Designing a minibinder for a Campylobacter formyltransferase domain-containing protein

A methionine projects from a helix in the middle of this site, offering a flexible, oily side chain to any binder. The target is a formyltransferase domain-containing protein from Campylobacter, and the sequence may cover just one of its domains.

Target sequence: MNEVKEIFVSIGRDDINESMGSLLSCGVIDSMDIMALVSAIENRYKKSLDAQFITRDSFESFEAIKDMIDRAFGS

Starting minibinder: SMKELLPFMTKEELKIRLRQYIEIHAVQHGMSAPETPKELHESGLLKHISGENWDEEVDRLSKEELIEAAEVLIDENEEDAKEARKKRNQ

Folding the sequences together gives this model.
Amino acid sequence: MNEVKEIFVSIGRDDINESMGSLLSCGVIDSMDIMALVSAIENRYKKSLDAQFITRDSFESFEAIKDMIDRAFGS
Amino acid sequence: SMKELLPFMTKEELKIRLRQYIEIHAVQHGMSAPETPKELHESGLLKHISGENWDEEVDRLSKEELIEAAEVLIDENEEDAKEARKKRNQ
Repeated sequence: MNEVKEIFVSIGRDDINESMGSLLSCGVIDSMDIMALVSAIENRYKKSLDAQFITRDSFESFEAIKDMIDRAFGS
Repeated sequence: SMKELLPFMTKEELKIRLRQYIEIHAVQHGMSAPETPKELHESGLLKHISGENWDEEVDRLSKEELIEAAEVLIDENEEDAKEARKKRNQ
């Protein structure tokens, strides 16, 4: 199971897949999606996401989002 | 709506949320977030936030003022998303 996919589905974006890249740079997701993603991540892991982790690179792919979560919450 | 949850958040949670929304706005525009509250104020985005130090300014603000600031940023990010979608469809 892919936890990042589950997070995208939870915010109503089941159209986004692991194979996609440049999500933010190509406009696949926008700032409203990012706000929803941050909230969904915080609810799933029950931790606040420090703003320092919110960068363009953090939201460009499933791998980038997973790496951000690992860095922010430890793993 | 994300605005509905703000009154139920603590002041400490609102401080974190405000900083998150400032960063998201900057990311959408390909920029770094303003370094000081004064820079953010001068951009016209938030008129009630000023000064040279983020920690001091957010501590000074009341919970109601933090909620108002977060609401403005939600609106700005929504407008940014609408504009991004228009540009993609051109």

All structures and outcomes here are computed, and none comes from an assay.

At the start, the binder's Met2, Tyr21, Ile24 and Asn77 gather around that methionine, the target's Met35. Binder helix 2 also meets the target's Glu42 and the stretch from Ala51 to Arg56, while helix 5 lies along target Asp30, Ser31 and Met32. Each round mutates the working design, the best binder so far, and is compared with it.

1. How does Ile16→Val + Arg19→Phe + Val27→Tyr look for binding? Very poor: predicted binding deteriorates sharply, and the starting design stays. Along helix 2, Ile16 originally rests on target Ser48, Arg19 grazes target Ala51, and Val27 nestles among target Leu24, Ile54, Thr55 and Arg56. The variant cannot be placed reliably, so its contacts are unknown. A tyrosine ring may be too large for the valine's niche.

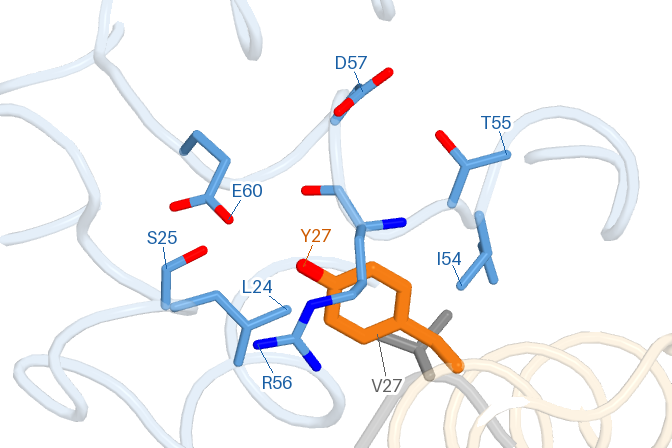
Val27→Tyr laid onto the earlier pose near target Leu24, Ile54 and Arg56, with the old side chain gray, the new one orange and target residues blue. These views use one predicted model apiece and draw its polar contacts as dashes; the text goes by what most predictions agree on, which may be fewer bonds.

2. How would Glu23→Ala + Gln28→Val change the interaction with the target? It is predicted to strengthen it, and both mutations enter the working design. On helix 2, Ala23 keeps the contact with target Ile54 but leaves Ala51. Val28 still leans on target Ser31, without glutamine's hydrogen bond to its backbone. Removing a charge beside nonpolar side chains may outweigh the lost contacts, though either mutation could be responsible.

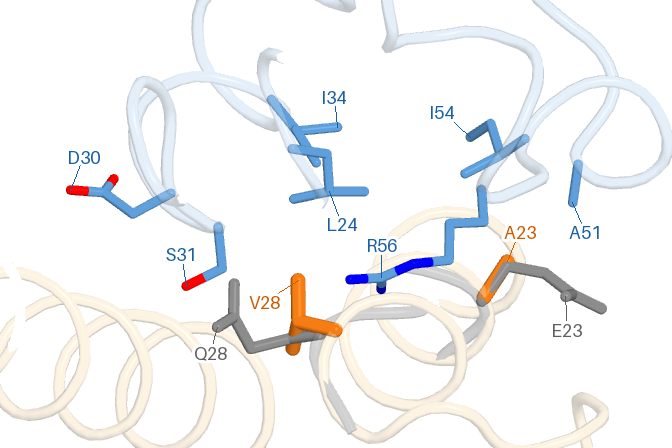
Glu23→Ala + Gln28→Val with target Ser31, Ala51 and Ile54.

3. Would Gln20→Tyr + Tyr21→Val + Glu78→Met help or hurt the interaction? Neither, really, by prediction, so the working design stays. Tyr20 preserves glutamine's hydrogen bonds to target Glu42 and the Leu49 backbone, and extends to target Val38 and Ala51. Val21 still meets target Met35, and Met78 target Met32. The binder's Ile24 loses target Ile54, perhaps offsetting the added packing.

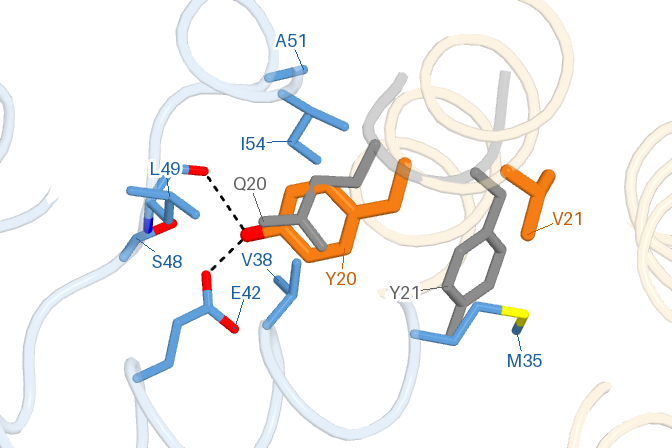
Gln20→Tyr + Tyr21→Val with target Met35, Glu42 and Leu49.

4. How does Leu45→Glu + Asn77→His alter the way the binder recognises the target? Predicted recognition is essentially unchanged, and neither mutation is kept. Loop position 45 has no lasting target contact in either form. On helix 5, histidine lies against target Ser31 and Met35 as asparagine does. The hydrogen bond to Ser31 comes from the binder's backbone and survives the swap.

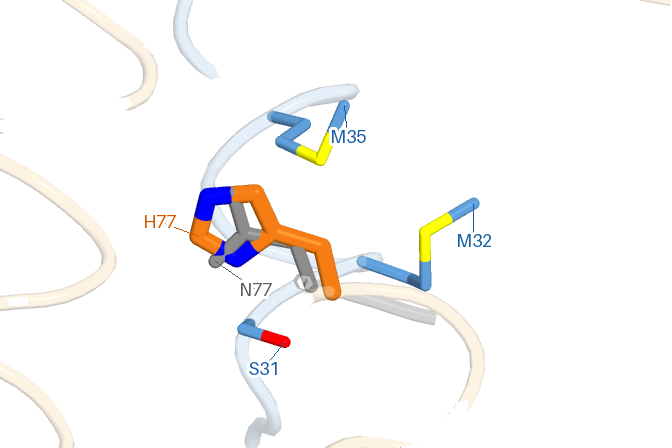
Asn77→His beside target Ser31, Met32 and Met35.

5. How does Met2→Val + Ala23→Ile + Ala81→Thr look for binding? Poor: modelled binding deteriorates, and the set is dropped. The shorter Val2 on helix 1 loses target Met35 and Ala36. Ile23 adds target Ala51, but the binder's neighbouring Ile24 leaves target Ile54. On helix 5, Thr81 gains hydrogen bonds to target Asp30 and the Met32 backbone, which apparently fail to make up for the other changes.

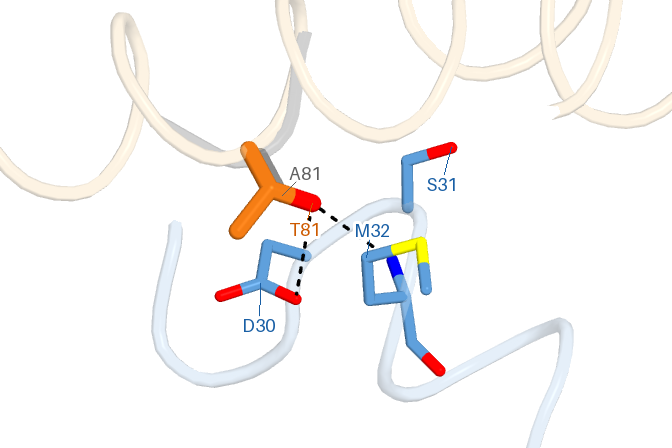
Ala81→Thr beside target Asp30, Ser31 and Met32.

6. How would Ala23→Arg + Val27→Lys change the interaction? It is expected to weaken it greatly, so the working design stands. Both original side chains cover target Ile54, and Val27 also meets target Thr55 and Arg56. No dependable arrangement emerges for the variant. Long, positive side chains plausibly suit neither the nonpolar isoleucine nor the like-charged arginine nearby.

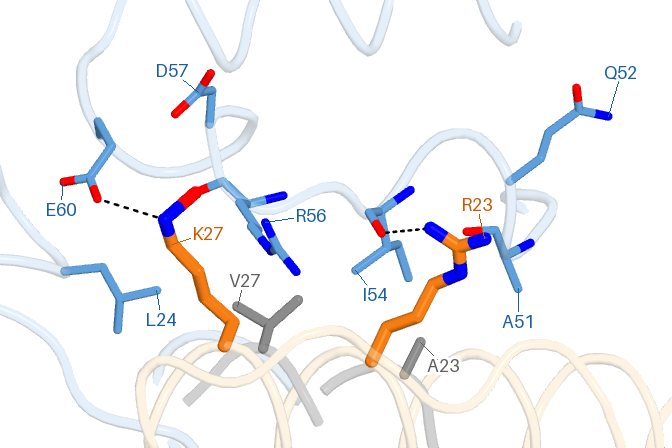
Ala23→Arg + Val27→Lys with target Ala51, Ile54 and Arg56.

7. Would Ala23→Gly + Arg88→Met help or hurt? Neither, in the computed comparison, and the pair is not adopted. Without alanine's methyl group, position 23 only skims target Ile54. On helix 5, Arg88 forms a salt bridge with target Asp30 and hydrogen bonds to the target's Gly27 and Val28 backbone, whereas methionine just brushes Gly27. Relief from repulsion by target Arg13 may balance those losses.

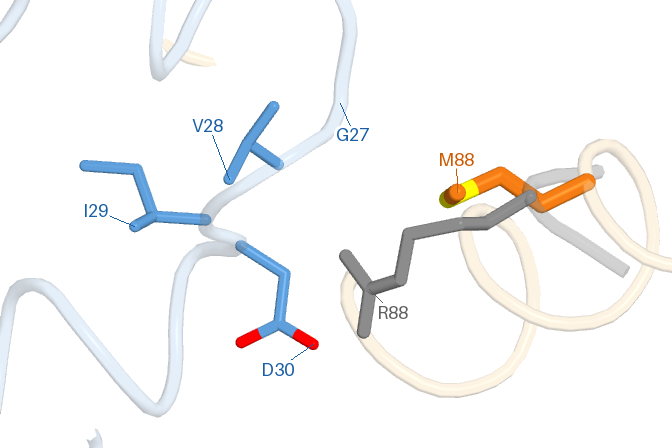
Arg88→Met near target Gly27, Val28 and Asp30.

8. How does Arg19→Val + Ala23→Met + Arg88→Asn alter recognition? Predicted recognition worsens, and nothing is carried forward. Val19 and Met23 both settle against target Ala51, with Met23 retaining target Ile54. Asn88 gives up arginine's salt bridge and hydrogen bonds. Since round 7 tolerates losing that arginine, bulk at 23 or the change at 19 may matter more.

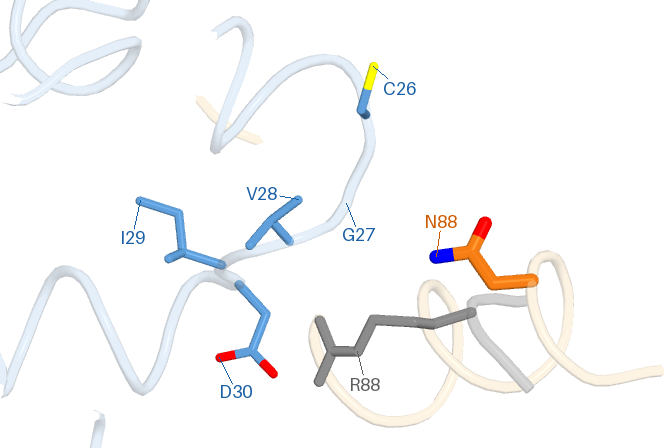
Arg88→Asn near target Cys26, Gly27 and Asp30.

9. How does Tyr21→Val + Ala23→Ile + Asp80→His look for binding? Poor: computed binding declines, leaving the working design in place. Val21 now scarcely reaches target Met35, and position 80 stays at the fringe of target Ser31. As in round 5, Ile23 gains target Ala51 while the binder's Ile24 loses target Ile54, suggesting that a branched residue at 23 disturbs the seating of helix 2.

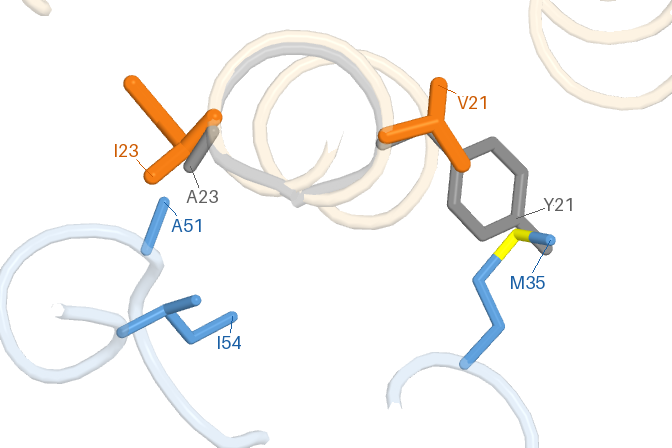
Tyr21→Val + Ala23→Ile with target Met35, Ala51 and Ile54.

10. How would Ile24→Trp + Asn77→Gln change the interaction? The prediction is that it weakens, and both are discarded. Trp24 gains a hydrogen bond to the target's Ser31 backbone but loses Ile54, and Gln77 keeps only target Met35. The binder's Met2 and Tyr21 also leave Met35, and its Glu78 leaves target Met32. The large indole may wedge apart a surface that isoleucine fits closely.

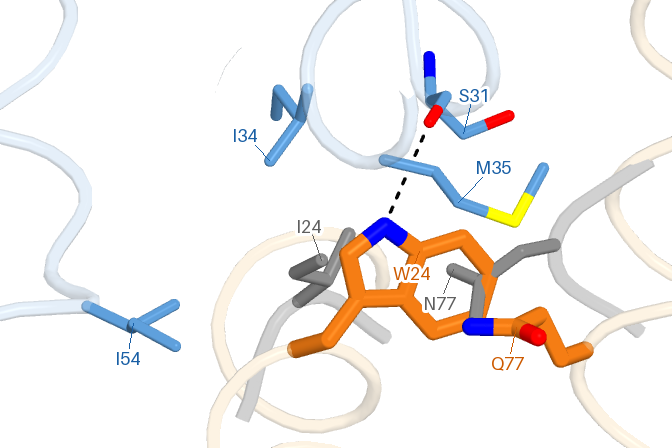
Ile24→Trp + Asn77→Gln with target Ser31, Ile34 and Met35.

11. Would Arg17→Tyr + Val27→Trp help or hurt? Hurt, and badly, by prediction, so the working design holds. On helix 2, Arg17 forms a salt bridge with target Glu42 that neutral tyrosine cannot reproduce. Tryptophan may also overfill Val27's place against target Ile54, Thr55 and Arg56. With no trustworthy structure for this complex, both explanations remain inferences.

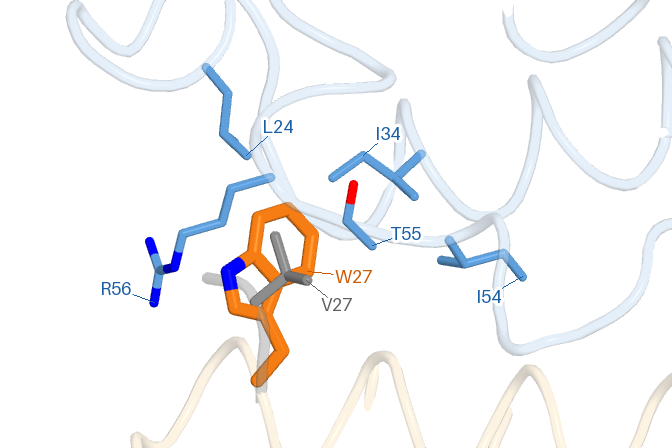
Val27→Trp near target Leu24, Ile54 and Arg56.

12. How does Asp55→Ser + Leu73→Phe + Asn77→Leu alter recognition? Modelled recognition improves, and this becomes the working design. Leu77 keeps the backbone hydrogen bond to target Ser31 and the packing against Ser31 and Met35. A nonpolar leucine plausibly suits that methionine better than an amide does. Binder positions 55, on helix 4, and 73, on helix 5, make no persistent target contact but could contribute through the fold.

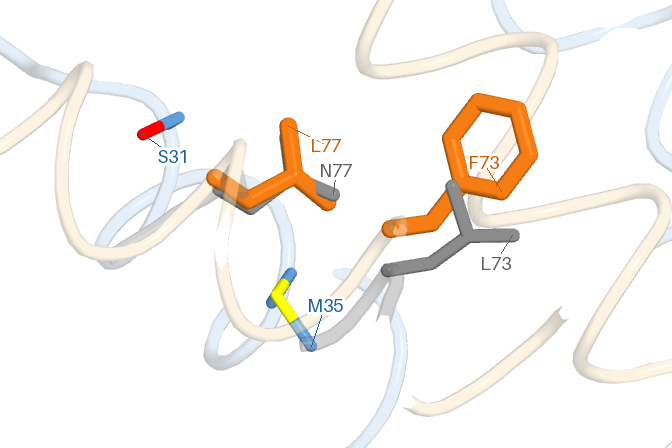
Leu73→Phe + Asn77→Leu with target Ser31 and Met35.

13. How does Val27→Ile + Arg88→Gln look for binding? Poor: predicted binding falls, and the pair is set aside. Ile27 retains valine's contacts and adds target Leu24, but the binder's Ile24 loses target Ile54. Even one extra carbon may shift the helix. Gln88 still bonds to the target's Gly27 backbone but lacks the salt bridge to Asp30, another possible cost.

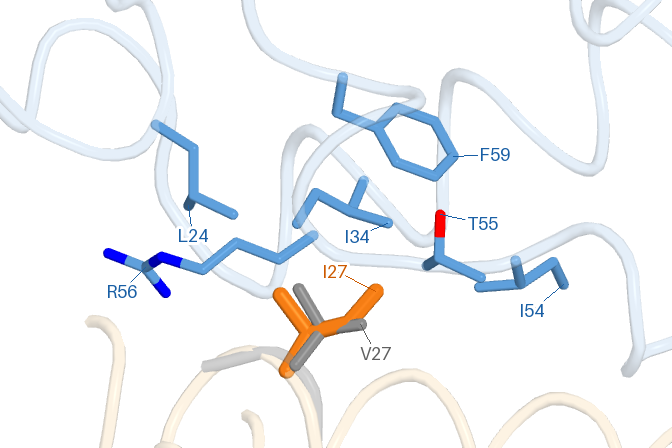
Val27→Ile among target Leu24, Ile54, Thr55 and Arg56.

14. How would Gln20→Ser + Ala81→Ile change the interaction? It is predicted to weaken it severely, and neither is kept. The short Ser20 holds the target's Leu49 backbone but no longer reaches Glu42 or Ile54. Ile81 gains target Met35 while losing target Asp30 and the backbone hydrogen bond to Ser31. The binder's Met2 and Tyr21 come off Met35, suggesting that the interface shifts as a whole.

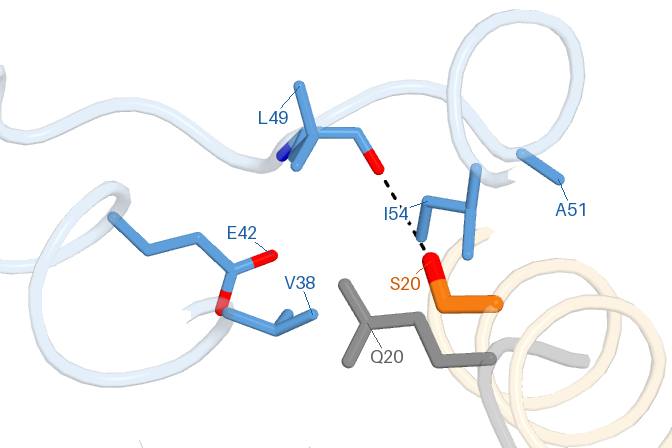
Gln20→Ser with target Glu42, Leu49 and Ile54.

15. Would Val27→Trp + Leu77→Ile + Arg88→Tyr help or hurt? Hurt, by a wide computed margin, so the working design stays. Trp27 adds a hydrogen bond to the target's Ile54 backbone, yet the binder's Ile24 loses that residue. Ile77 adds target Met32, and Tyr88 trades the salt bridge with target Asp30 for a bond to the target's Ser25 backbone. Given rounds 1 and 11, the large ring at 27 is the likeliest cause.

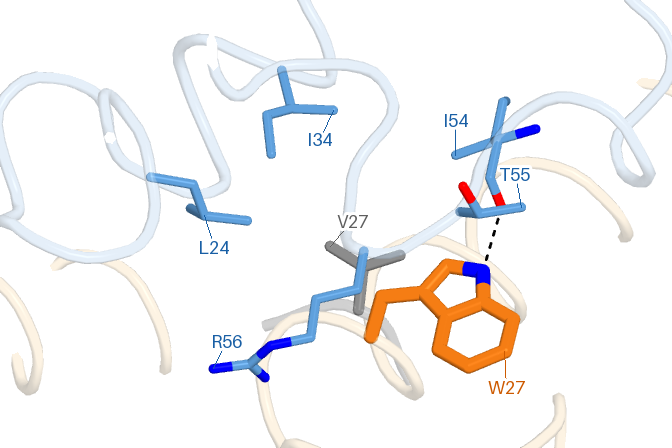
Val27→Trp against target Ile54, Thr55 and Arg56.

16. How does His41→Tyr + Lys63→Asp alter recognition? Recognition is expected to stay about the same, and the pair is not retained. Neither position 41 on helix 3 nor position 63 on helix 5 engages the target steadily, before or after. That probably explains why even a charge reversal makes little difference.

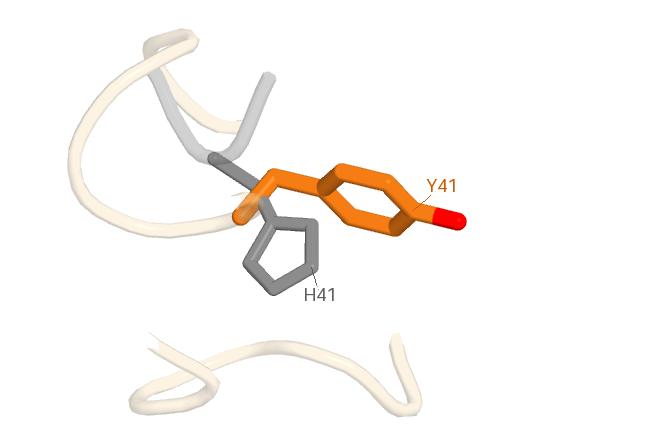
His41→Tyr, with no target residue close enough to draw.

17. How does Met2→Phe + Ala81→Thr look for binding? Poor: modelled binding deteriorates, and both are dropped. Phe2 spreads from target Met35 onto Met32 and Ala36. Thr81 adds hydrogen bonds to target Asp30, Ser31 and the Met32 backbone, while the binder's Arg88 loses its bond to target Val28. These mostly richer contacts do not explain the decline. Threonine also features in round 5, so crowding or burial of its hydroxyl may be costly.

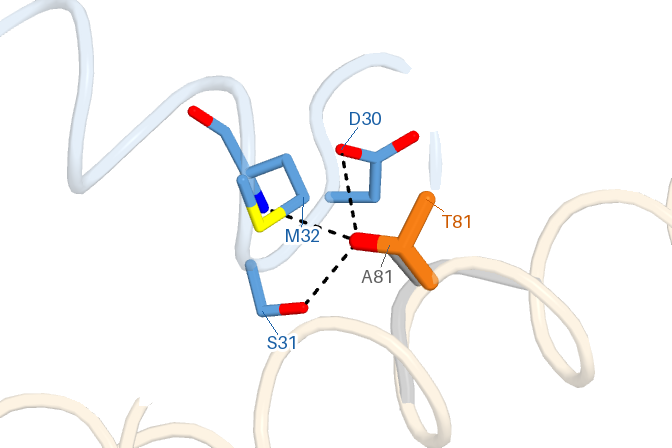
Ala81→Thr with target Asp30, Ser31 and Met32.

18. How would Val27→Leu + Lys82→Glu change the interaction? It would weaken it, by prediction, so the working design is unchanged. Leu27 reaches further, to target Leu24 and Phe59, but the binder's Ile24 again parts from target Ile54. This echoes round 13 and points to a size limit. Position 82 on helix 5 has no stable target contact, though its reversed charge could act indirectly.

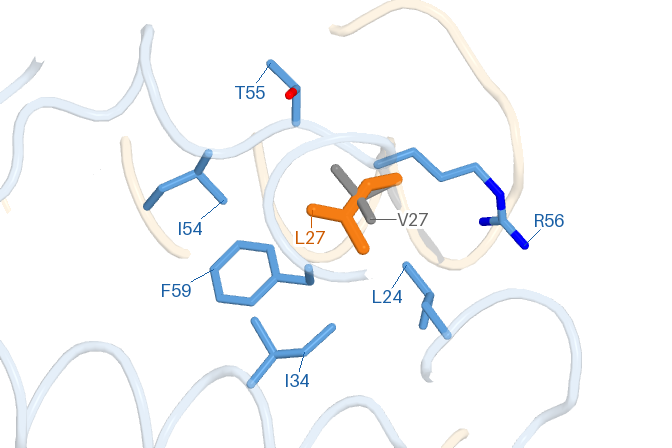
Val27→Leu among target Leu24, Ile54, Arg56 and Phe59.

19. Would Pro37→Ala + Glu71→Lys help or hurt? Help, according to the prediction, and both join the working design. Neither position 37 on helix 3 nor position 71 on helix 5 has a lasting target contact in either form, so contacts do not account for the gain. Alanine generally suits helices better than proline, and an effect on the binder's own fold is possible.

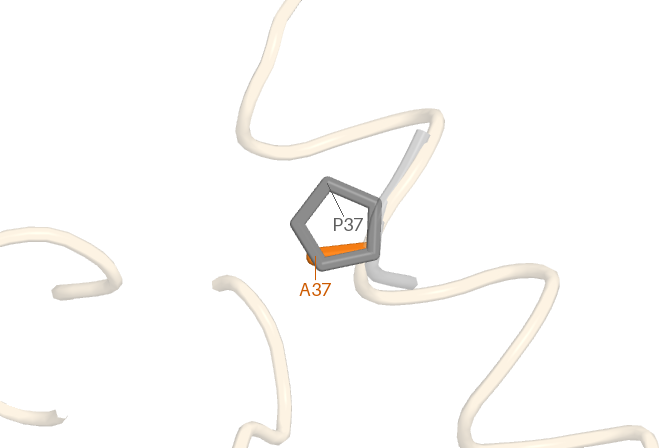
Pro37→Ala, with no target residue near enough to show.

The best design overall comes from round 19 and is predicted to bind far better than the start, with a confidently modelled interface. It carries Glu23→Ala + Gln28→Val + Pro37→Ala + Asp55→Ser + Glu71→Lys + Leu73→Phe + Asn77→Leu.

Final sequence: SMKELLPFMTKEELKIRLRQYIAIHAVVHGMSAPETAKELHESGLLKHISGENWSEEVDRLSKEELIEAAKVFIDELEEDAKEARKKRNQ

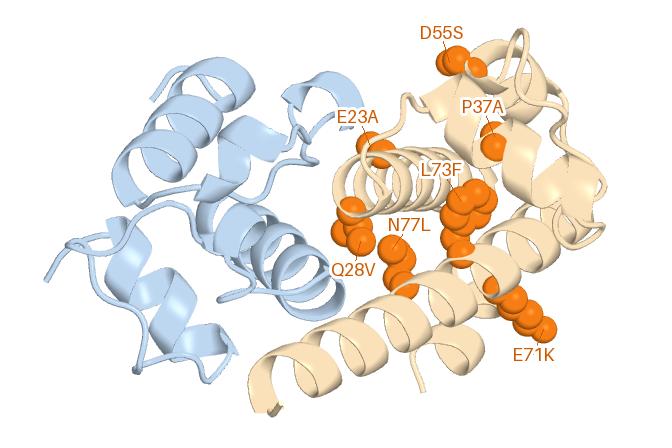
The whole final complex, with the target pale blue, the binder pale orange and side chains that differ from the start as orange spheres.

Because every round combines mutations, preferences at single positions are inferences. The predictions favor closely fitted nonpolar cover for the target's Met35 and Ile54. The binder's Met2, Tyr21 and Leu77 surround the methionine, Ala23 and Val27 meet the isoleucine, and Ile24 spans both. Position 23 fares best small and uncharged, 27 as valine, and 81 as alanine, while valine at 28 suits target Ser31.

Around this core, the favored designs keep a side chain at 20 long enough to hydrogen bond with both target Glu42 and the Leu49 backbone, as glutamine and tyrosine do. They also keep salt bridges from binder Arg17 to target Glu42 and from binder Arg85 and Arg88 to target Asp30, although Arg88 appears replaceable in at least one setting. The predictions argue against aromatic or positively charged residues at 27, and against extra bulk at 23, 24, 27 or 81, even when it brings new contacts or hydrogen bonds.